The site on this T9SS type A sorting domain-containing protein from Flavobacteriaceae poses a problem of mixed chemistry. Its strands and adjoining loops expose aliphatic side chains among lysines, so a binder has to cover greasy surface while accommodating the charges beside it.

Target sequence: MYPNPVSNQLIIEAKEEIQKITIYNLLGKDVLAKKQVNKTTTIQTSGLQKGVYIVKMTINGKESISKFIKK

Starting antibody Fv: VH: EVQLVESGGGLVQPGGSLRLSCAASGFNVEDDTVHWVRQAPGKGLEWVASIFALYEKTSYADSVKGRFTISADTSKNTAYLQMNSLRAEDTAVYYCARDDIYSGRSGRFVFVTDYWGQGTLVTVSS VL: DIQMTQSPSSLSASVGDRVTITCRASQSIGNNLAWYQQKPGKAPKLLIYSASSLQSGVPSRFSGSRSGTDFTLTISSLQPEDFATYYCQQNNFKRLRLTFGQGTKVEIK

Folding the sequences together gives this model.
Amino acid sequence: MYPNPVSNQLIIEAKEEIQKITIYNLLGKDVLAKKQVNKTTTIQTSGLQKGVYIVKMTINGKESISKFIKK
Amino acid sequence: EVQLVESGGGLVQPGGSLRLSCAASGFNVEDDTVHWVRQAPGKGLEWVASIFALYEKTSYADSVKGRFTISADTSKNTAYLQMNSLRAEDTAVYYCARDDIYSGRSGRFVFVTDYWGQGTLVTVSS
Amino acid sequence: DIQMTQSPSSLSASVGDRVTITCRASQSIGNNLAWYQQKPGKAPKLLIYSASSLQSGVPSRFSGSRSGTDFTLTISSLQPEDFATYYCQQNNFKRLRLTFGQGTKVEIK
């Protein structure tokens, strides 16, 4: 995932197709959800408030979690 | 790789002061919650203080509130615990530790204290 | 404030025994509970997070479960390296604070 910190766009690259992406704020609110995306996707972040965000992804039935900073 | 290294412990008289340091590598100290947890000799773990520097948020255990101050210096990637008005009951090994975000079982995510430093000993004795 | 009541405070067991340690939360905390192992002179080591999720690199003989506000750590067949003190921990991110149980010392019989 890059860049981090992010300003306008977050690029997510995976080795395989991404079944699901969900982004949360620290209060646990869904701020974005996508299904059935390619290996690479671009997320528009210009509308997000400054802070820490959590990215949960499903690839090959496995969940992974990471975070990014919106500046 | 994530590492946390405490320093600044030592022998001090009651009423004295010490500043502990928690030097971090492998993550930015301002982006995660950092905790101080202490353990008196032969006793259990006791939470002392926490900081989430990005949100300018701190919290203290009642036993240290007003005497201890947690802070972070992002340019040095280091958290600090300033301990004033020390008492004999403050004698302990002091650990720093950080939270990370893990996938939750029934929830979306959880904060987990997954990395700990080696600890630094503070002895408060006459 | 949330209190974690851990029992027993100590126990003696033989290699191969099934060992059970419990923590009770004073109010609902969902699955927001972790278990740690600590050996003398060492920092605590994470075993279980989110009540029942096994941390990477932790042997499968360790397991965690929840029933309401009661949480259990189980060692299915105690090994010599499992003699240590165990702590439960609740992470209250909203209040930015941690709470530990008082610990359980597991000793060789």
């Amino acid at each position: 995932m890059y860049p981090n910190p992010v300003s306008n766009q977050l690029i997510i690259e995976a080795k395989e197709e991404i079944q699901k992406i969900t982004i949360y704020n620290l209060l646990g609110k869904d701020v974005l959800a996508k299904k059935q995306v390619n290996k690479t996707t671009t997320i528009q972040t210009s509308g997000l408030q400054k802070g820490v965000y959590i990215v949960k992804m499903t690839i090959n039935g496995k969940e992974s979690i990471s975070k990014f900073i919106k500046k | 790789e994530v590492q946390l290294v405490e320093s600044g412990g030592g022998l001090v008289q009651p009423g004295g002061s010490l500043r502990l340091s928690c030097a971090a590598s492998g993550f930015n100290v301002e982006d995660d919650t950092v905790h101080w947890v202490r353990q008196a000799p032969g006793k259990g773990l006791e939470w002392v203080a926490s900081i989430f520097a990005l949100y300018e948020k701190t919290s203290y255990a009642d036993s240290v509130k007003g005497r201890f101050t947690i802070s972070a210096d992002t340019s040095k990637n280091t958290a600090y615990l300033q301990m004033n008005s020390l008492r004999a009951e403050d004698t302990a090994v002091y650990y720093c530790a950080r939270d990370d975000i893990y996938s939750g079982r029934s929830g979306r995510f959880v904060f987990v204290t997954d990395y700990w430093g080696q600890g630094t000993l503070v002895t408060v004795s006459s | 404030d949330i209190q974690m009541t851990q029992s027993p405070s100590s126990l003696s067991a033989s290699v191969g025994d099934r060992v059970t340690i419990t923590c009770r939360a004073s109010q609902s905390i969902g699955n927001n509970l972790a278990w740690y192992q600590q050996k003398p002179g060492k920092a605590p080591k994470l075993l279980i997070y989110s009540a029942s999720s096994l941390q990477s690199g932790v042997p499968s003989r360790f397991s965690g479960s929840r029933s309401g506000t009661d949480f259990t750590l189980t060692i299915s067949s105690l090994q010599p390296e499992d003699f240590a003190t165990y702590y439960c921990q609740q992470n209250n991110f909203k209040r930015l604070r941690l709470t530990f149980g008082q610990g359980t010392k597991v000793e060789i019989k």

Every structure and outcome here was computed, and none was measured in an assay. Numbering is sequential along each chain. HC and LC mark the antibody's heavy and light chains, where all substitutions were made, and residues without a chain label are the target's.

In the starting model, HC F52, HC Y55, HC F109, HC F111 and LC F93 surrounded target L26. HC I101 lay across I54, I65 and K67, while HC D32 formed a salt bridge with K67. Each variant was built on the best design so far, called the parent.

## Variant 1: CDR-H3 and L3

I'd call HC D100F, S103A and G104D with LC N91S a heavy loser for predicted binding. In the parent, HC S103 hydrogen-bonded to K56 and E63, HC G104 grazed K56, and the other positions had no stable contact. Alanine cannot make those side-chain bonds, but the variant could not be placed reliably, so the cause stayed open.

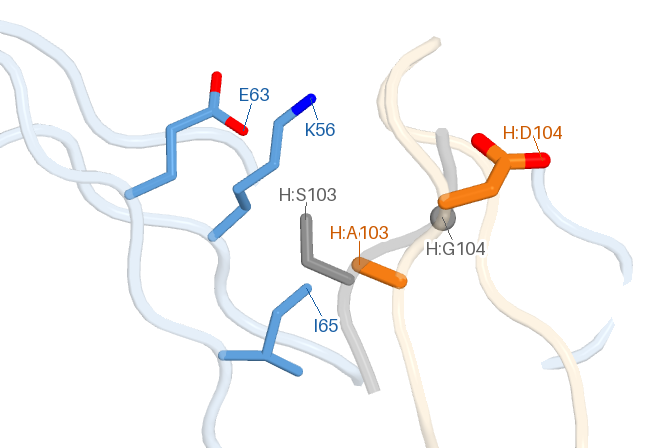
HC S103A and G104D near target K56, E63 and I65, with old side chains gray, new ones orange and target residues blue. Throughout, dashed lines are the polar contacts of just the one model drawn; the discussion ignores those that don't recur across predictions.

## Variant 2: Around target L26

The modeling suggested that HC F52L, Y55T, F109T and F111K greatly loosened binding versus the parent. Each of the original rings had rested on L26, and HC Y55 had also hydrogen-bonded to the V52 backbone. No dependable pose emerged, plausibly because the leucine had lost most of its aromatic enclosure.

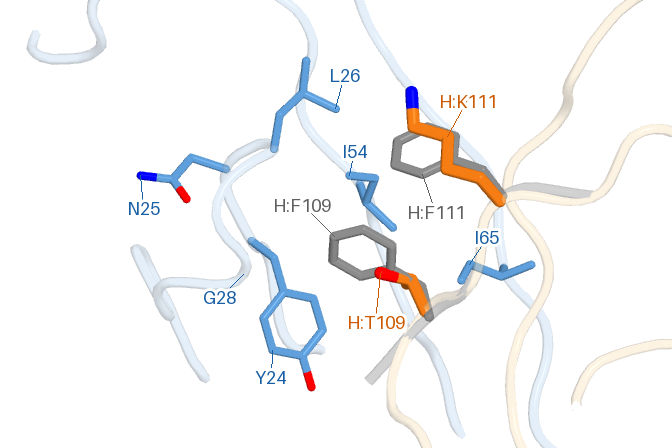
HC F109T and F111K, overlaid on the parent's pose, near target Y24, L26, G28 and I54.

## Variant 3: Across the HC loops

For HC D31W, Y55I and G104N, predicted binding was much lower. HC D31 had touched I69 and bonded through its backbone to K67. Isoleucine at HC 55 lacks tyrosine's reach and hydroxyl, which may have mattered, though the new geometry was too uncertain to tell.

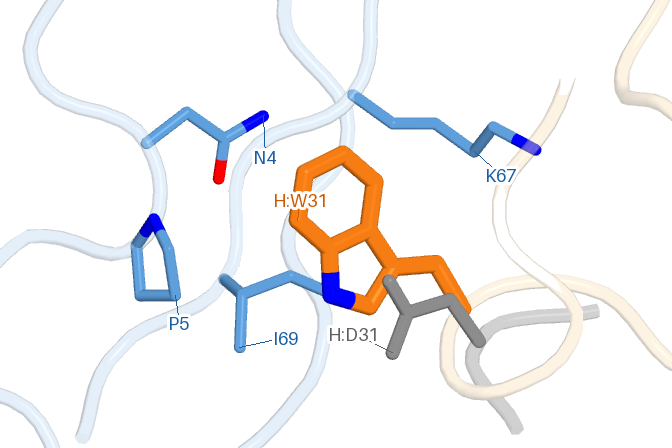
HC D31W near target P5, K67 and I69.

## Variant 4: Aromatic positions on both chains

With HC Y55I and Y102W and LC F93V in place, computed binding fell sharply. HC Y55 and LC F93 had both leaned on L26, whereas HC Y102 only brushed I65. I suspect the shorter, branched replacements covered L26 poorly, but there was no trustworthy pose to check.

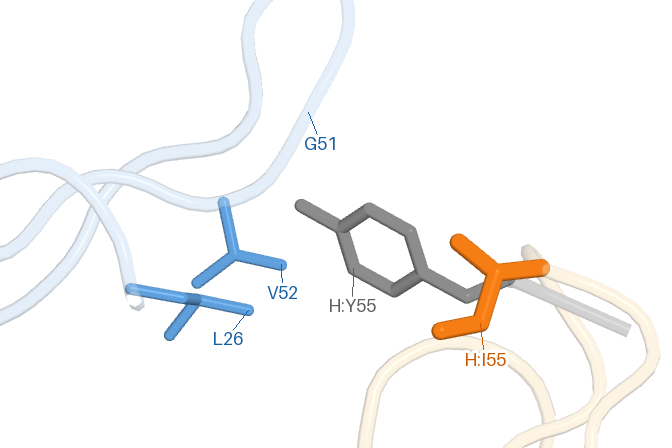
HC Y55I, overlaid on the parent's pose, near target L26, G51 and V52.

## Variant 5: Within CDR-H3

The HC I101F, S103D and F111Q variant's predicted affinity sank below the parent's. Its own contacts were unresolved. Phenylalanine may have fitted poorly where HC I101 lay on the strands, aspartate could have been repelled by serine's former partner E63, and glutamine offered L26 less nonpolar surface.

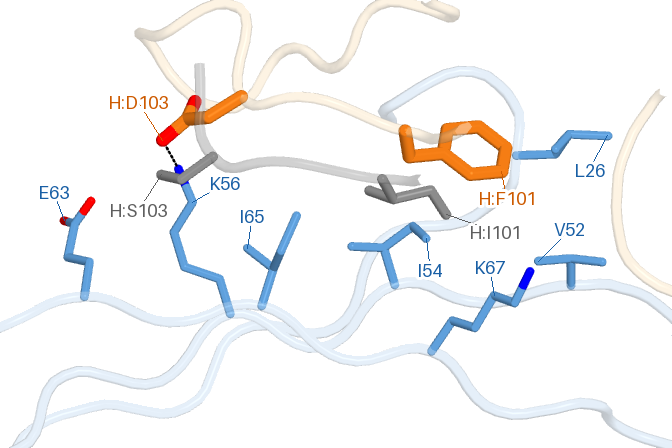
HC I101F and S103D near target I54, K56, E63, I65 and K67.

## Variant 6: Arginines in CDR-H3

I'd call HC Y55T, Y102V, S103R and F111R a loser by a wide margin in predicted binding. The set removed rings from L26 and put arginine where serine had bonded to K56 and E63. Extra positive charge may have suited this lysine-rich face badly, although the model gave no clear placement.

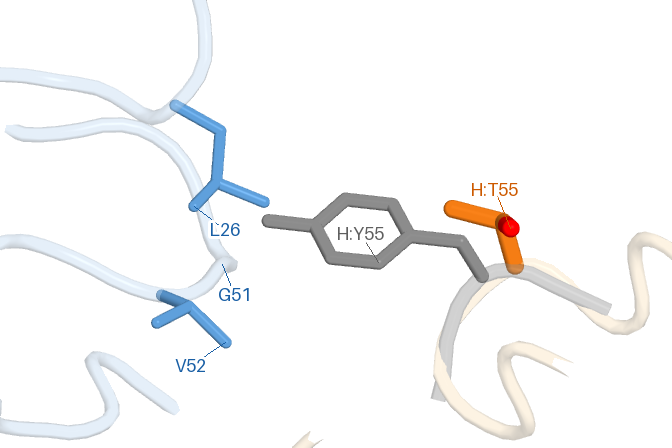
HC Y55T, overlaid on the parent's pose, near target L26, G51 and V52.

## Variant 7: Around target K67

The modeled complex suggested that HC D32Q, I101L and Y102W loosened binding. Neutral HC Q32 gave up the salt bridge and only grazed K67, HC L101 kept I54 but left I65 and K67, and HC W102 found no lasting partner. HC R108 also lost its hydrogen bonds to G28 and K56. A new salt bridge from HC E30 to K71 apparently did not compensate, and the starting design remained the parent.

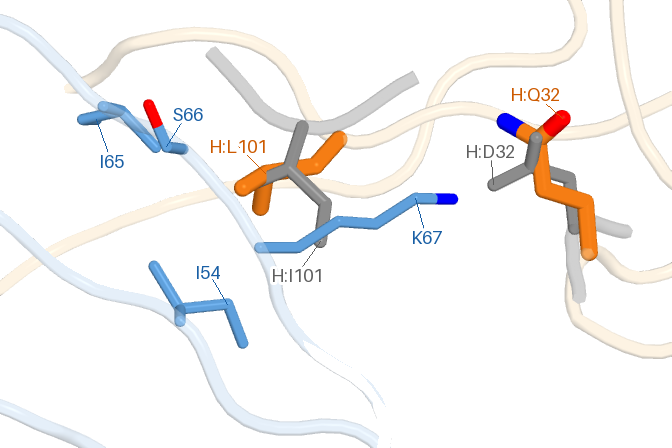
HC I101L and D32Q near target I54, I65 and K67.

## Variant 8: CDR-H1 and H3

For HC D31Y, S103F and R105S, predicted binding was higher. HC F103 traded serine's hydrogen bonds for packing against Y24, I54, K56 and I65. HC Y31 stayed on I69 without the backbone bond to K67, and HC 105 had no stable contact before or after. Burying nonpolar surface probably outweighed the losses, which included HC I101's contact with K67 and HC R108's bond to K56, though no substitution was tested alone. This variant became the parent.

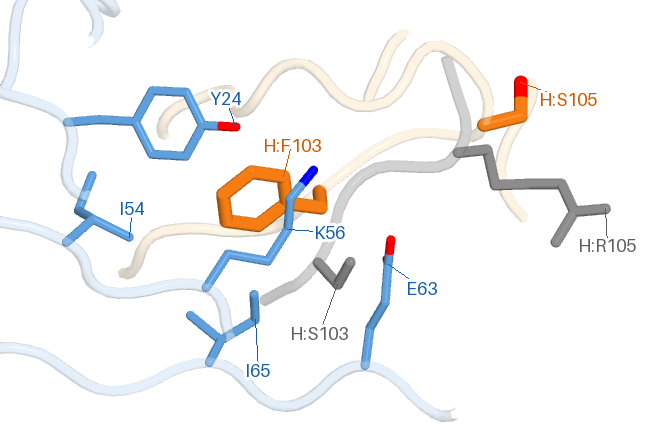
HC S103F and R105S near target Y24, I54, K56 and I65.

## Variant 9: CDR-H1 and H2

With HC D32Y, F52W and E56D in place, computed binding rose. HC Y32 replaced the K67 salt bridge with a hydrogen bond and reached I69. HC W52 held L26 but released V52, and HC 56 remained without a partner.

Elsewhere, HC Y31 gained P5, HC L54 gained I69 and HC I101 regained K67, while HC F103 left Y24 and K56 and HC F109 left Y24. Better coverage around I69 seemed the likeliest benefit. All three substitutions were carried forward.

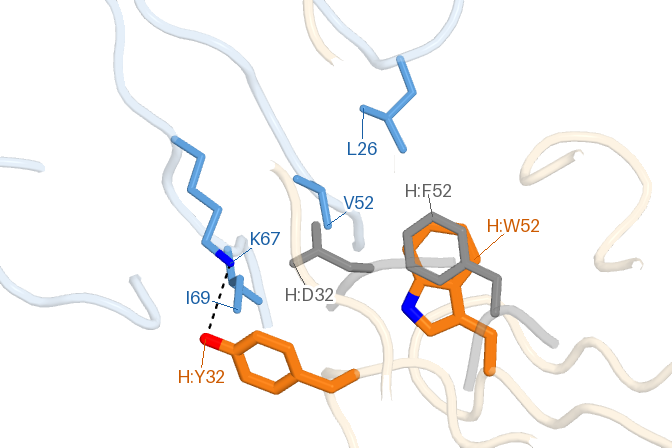
HC F52W and D32Y near target L26, V52, K67 and I69.

## Variant 10: CDR-H2, H3 and L3

For the variant with HC L54I, G107D and F109M and LC F93G, expected affinity sank far below the parent's. HC L54 had lain against G51 and I69, HC F109 against L26 and I54, and LC F93 against L26. Stripping rings from L26 was again a plausible cause, but no reliable complex formed to show it.

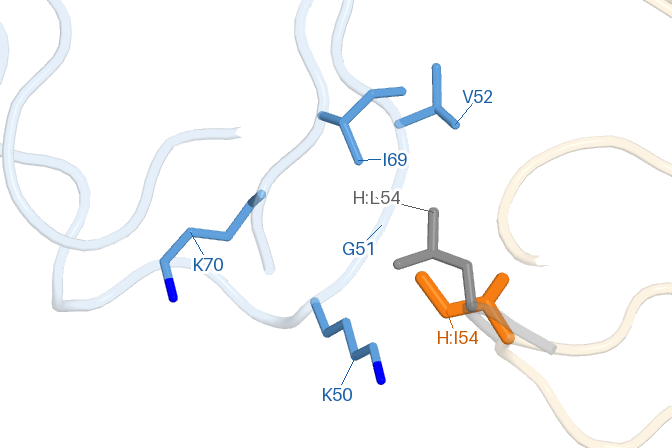
HC L54I near target G51, V52 and I69.

## Variant 11: Isoleucines and a hydroxyl

I'd call HC T33I, A53I, T58I and F109Y a winner for predicted binding. HC Y109 preserved the packing on L26 and I54 and added a hydrogen bond to the L26 backbone, as a ring with a hydroxyl is well suited to do. The other positions had no steady target contact before or after. The new bond is a tempting explanation, but the isoleucines could have helped shape the loops. The whole set entered the parent.

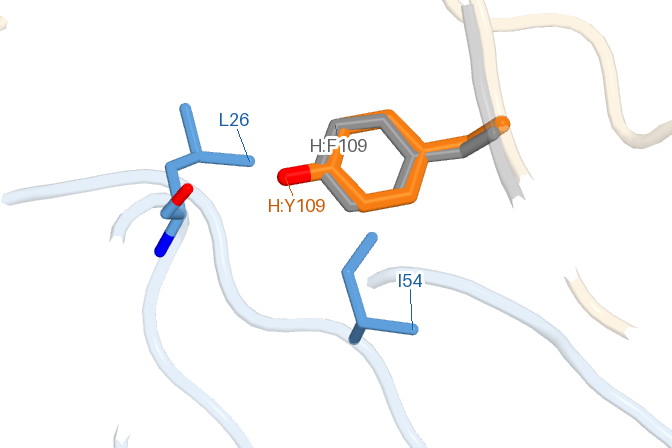
HC F109Y near target L26 and I54.

## Variant 12: Tyrosine out, tyrosine in

The modeled complex suggested that HC Y55L and F103Y with LC K94V loosened binding severely. HC L55 lost L26 and the V52 backbone bond, merely skimming K50 and G51. HC F103 had by now spanned I54, I65, S66 and K67, but tyrosine kept only I65, perhaps because its hydroxyl was costly to bury. LC V94 lost a faint touch on L26, and HC I101 picked up V52.

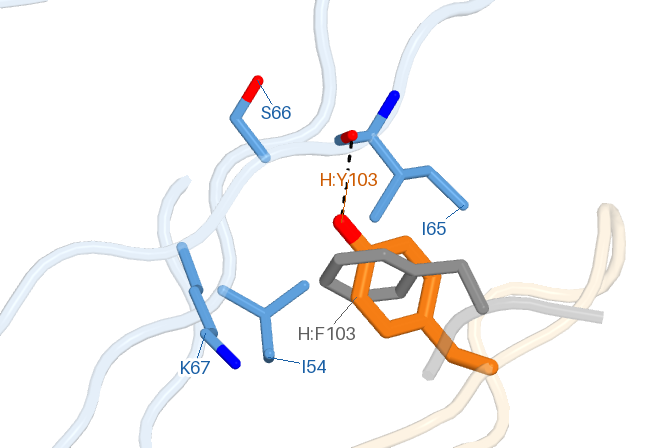
HC F103Y near target I54, I65, S66 and K67.

## Variant 13: CDR-H1, H2 and L3

For HC Y31L, Y32D and Y55L with LC R95G, predicted binding was far lower. HC Y31 had covered P5, I69 and K71, HC Y32 had only brushed K67 and I69 in this parent, and LC R95 had no regular partner. The variant's placement was uncertain, so I can only infer a cost from losing the rings at HC 31 and HC 55.

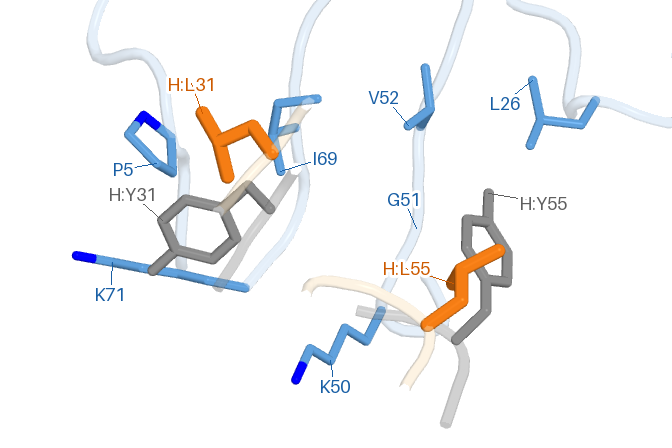
HC Y55L and Y31L near target P5, L26, V52, I69 and K71.

## Variant 14: Three starting residues restored

With HC Y31D, I53A and I58T in place, modeled binding fell steeply. HC D31 kept I69 and lost P5, and both it and HC E30 formed salt bridges with K71. HC 53 and HC 58 still made no stable contact. Exposed ion pairs compete with water and may have been a poor exchange for tyrosine's packing, though indirect support from the isoleucines could also have been lost.

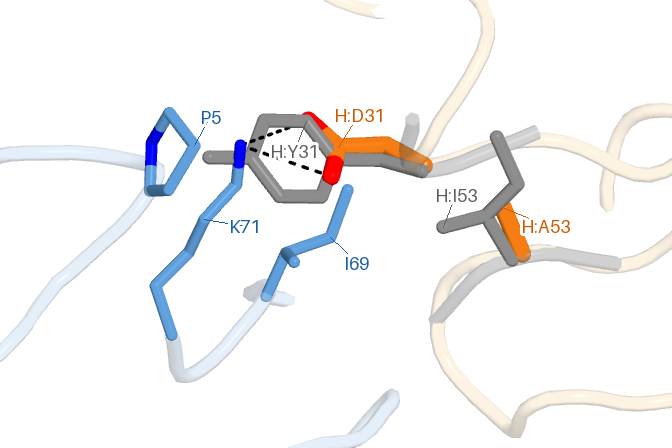
HC Y31D and I53A near target P5, I69 and K71.

## Variant 15: Charges and a glycine

The HC Y31D, F103K, G107D and Y109G variant's predicted affinity dropped far below the parent's. HC K103 abandoned the strand packing for a glancing contact with E63, HC G109 lost its hold on L26 and barely reached I54, and HC D107 only skimmed the surface. HC D31 and HC E30 again paired with K71, seemingly too little to replace the missing rings.

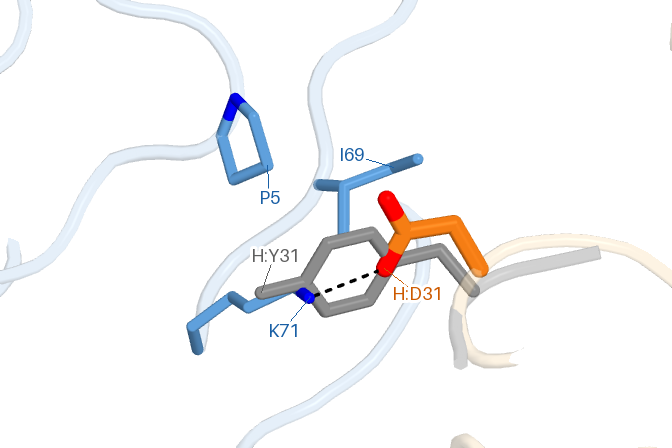
HC Y31D near target P5, I69 and K71.

## Variant 16: CDR-H2 and H3

I'd call HC L54Y, Y55L, F103N and G107E a heavy loser for computed binding. The pose shifted, and HC Y54 added V52 and a hydrogen bond to the K70 backbone. HC L55 touched V52 but lost the backbone bond and L26, HC N103 swapped packing for hydrogen bonds to K56 and E63, and HC E107 found no partner. Despite some gains elsewhere, LC F93 left L26 and HC Y31 left K71. The new polar contacts apparently could not repay the lost packing.

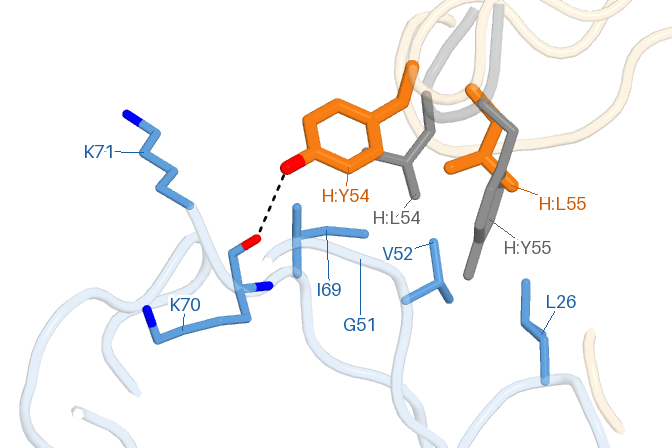
HC L54Y and Y55L, with the parent overlaid on the variant's pose, near target L26, V52, I69 and K70.

## Variant 17: Methionines in CDR-H3

The modeling suggested that HC Y31D, L54Y, F103M and F111M greatly loosened binding versus the parent. The set removed rings from the P5 and I69 patch, the I54 and I65 patch, and L26. Flexible methionine may have been a poor stand-in for flat phenylalanine, but without a credible pose the effects could not be traced.

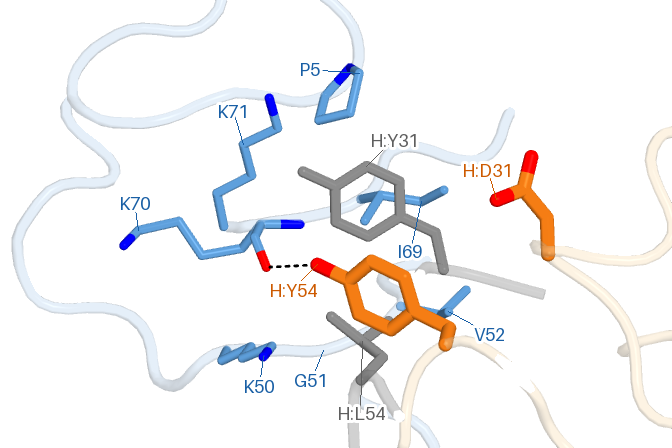
HC L54Y and Y31D near target P5, G51, I69 and K71.

## What this target wants

The best design was variant 11, which carried HC D31Y, D32Y, T33I, F52W, A53I, E56D, T58I, S103F, R105S and F109Y with an unchanged LC. It was predicted to bind far better than the start, with moderate confidence in its interface.

Final sequence: VH: EVQLVESGGGLVQPGGSLRLSCAASGFNVEYYIVHWVRQAPGKGLEWVASIWILYDKISYADSVKGRFTISADTSKNTAYLQMNSLRAEDTAVYYCARDDIYFGSSGRYVFVTDYWGQGTLVTVSS VL: DIQMTQSPSSLSASVGDRVTITCRASQSIGNNLAWYQQKPGKAPKLLIYSASSLQSGVPSRFSGSRSGTDFTLTISSLQPEDFATYYCQQNNFKRLRLTFGQGTKVEIK

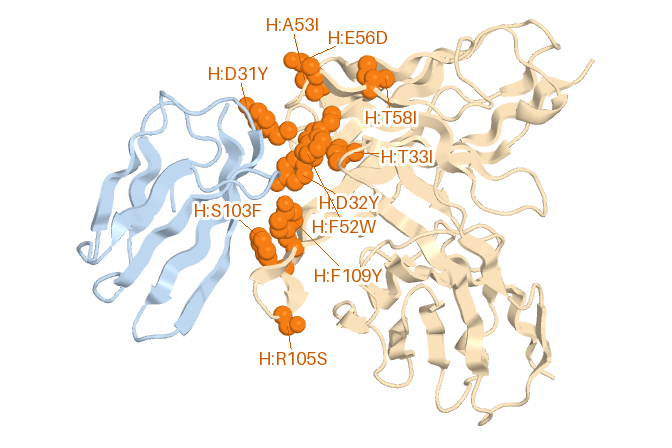
The whole final complex, with the target pale blue, the binder pale orange and side chains that differ from the start as orange spheres.

The predictions favored an aromatic enclosure for target L26, built from HC W52, HC Y55, HC Y109, HC F111 and LC F93. Tyrosine suited the places where a ring could also bond to exposed backbone, at V52 for HC Y55 and at L26 for HC Y109. They also favored phenylalanine at HC 103 over I54 and I65, tyrosine at HC 31 over P5, I69 and K71, and leucine at HC 54 against G51 and I69. Target K67 was met by packing from HC I101 and a salt bridge from HC D100.

Because substitutions always came in groups, these preferences are inferences. The clearest thing to avoid was replacing HC Y55 with threonine, isoleucine or leucine, since every variant that did so fared far worse. The predictions also argued against exchanging the other interface rings for small, flexible or charged side chains, even where an acid gained a salt bridge to one of the target's lysines.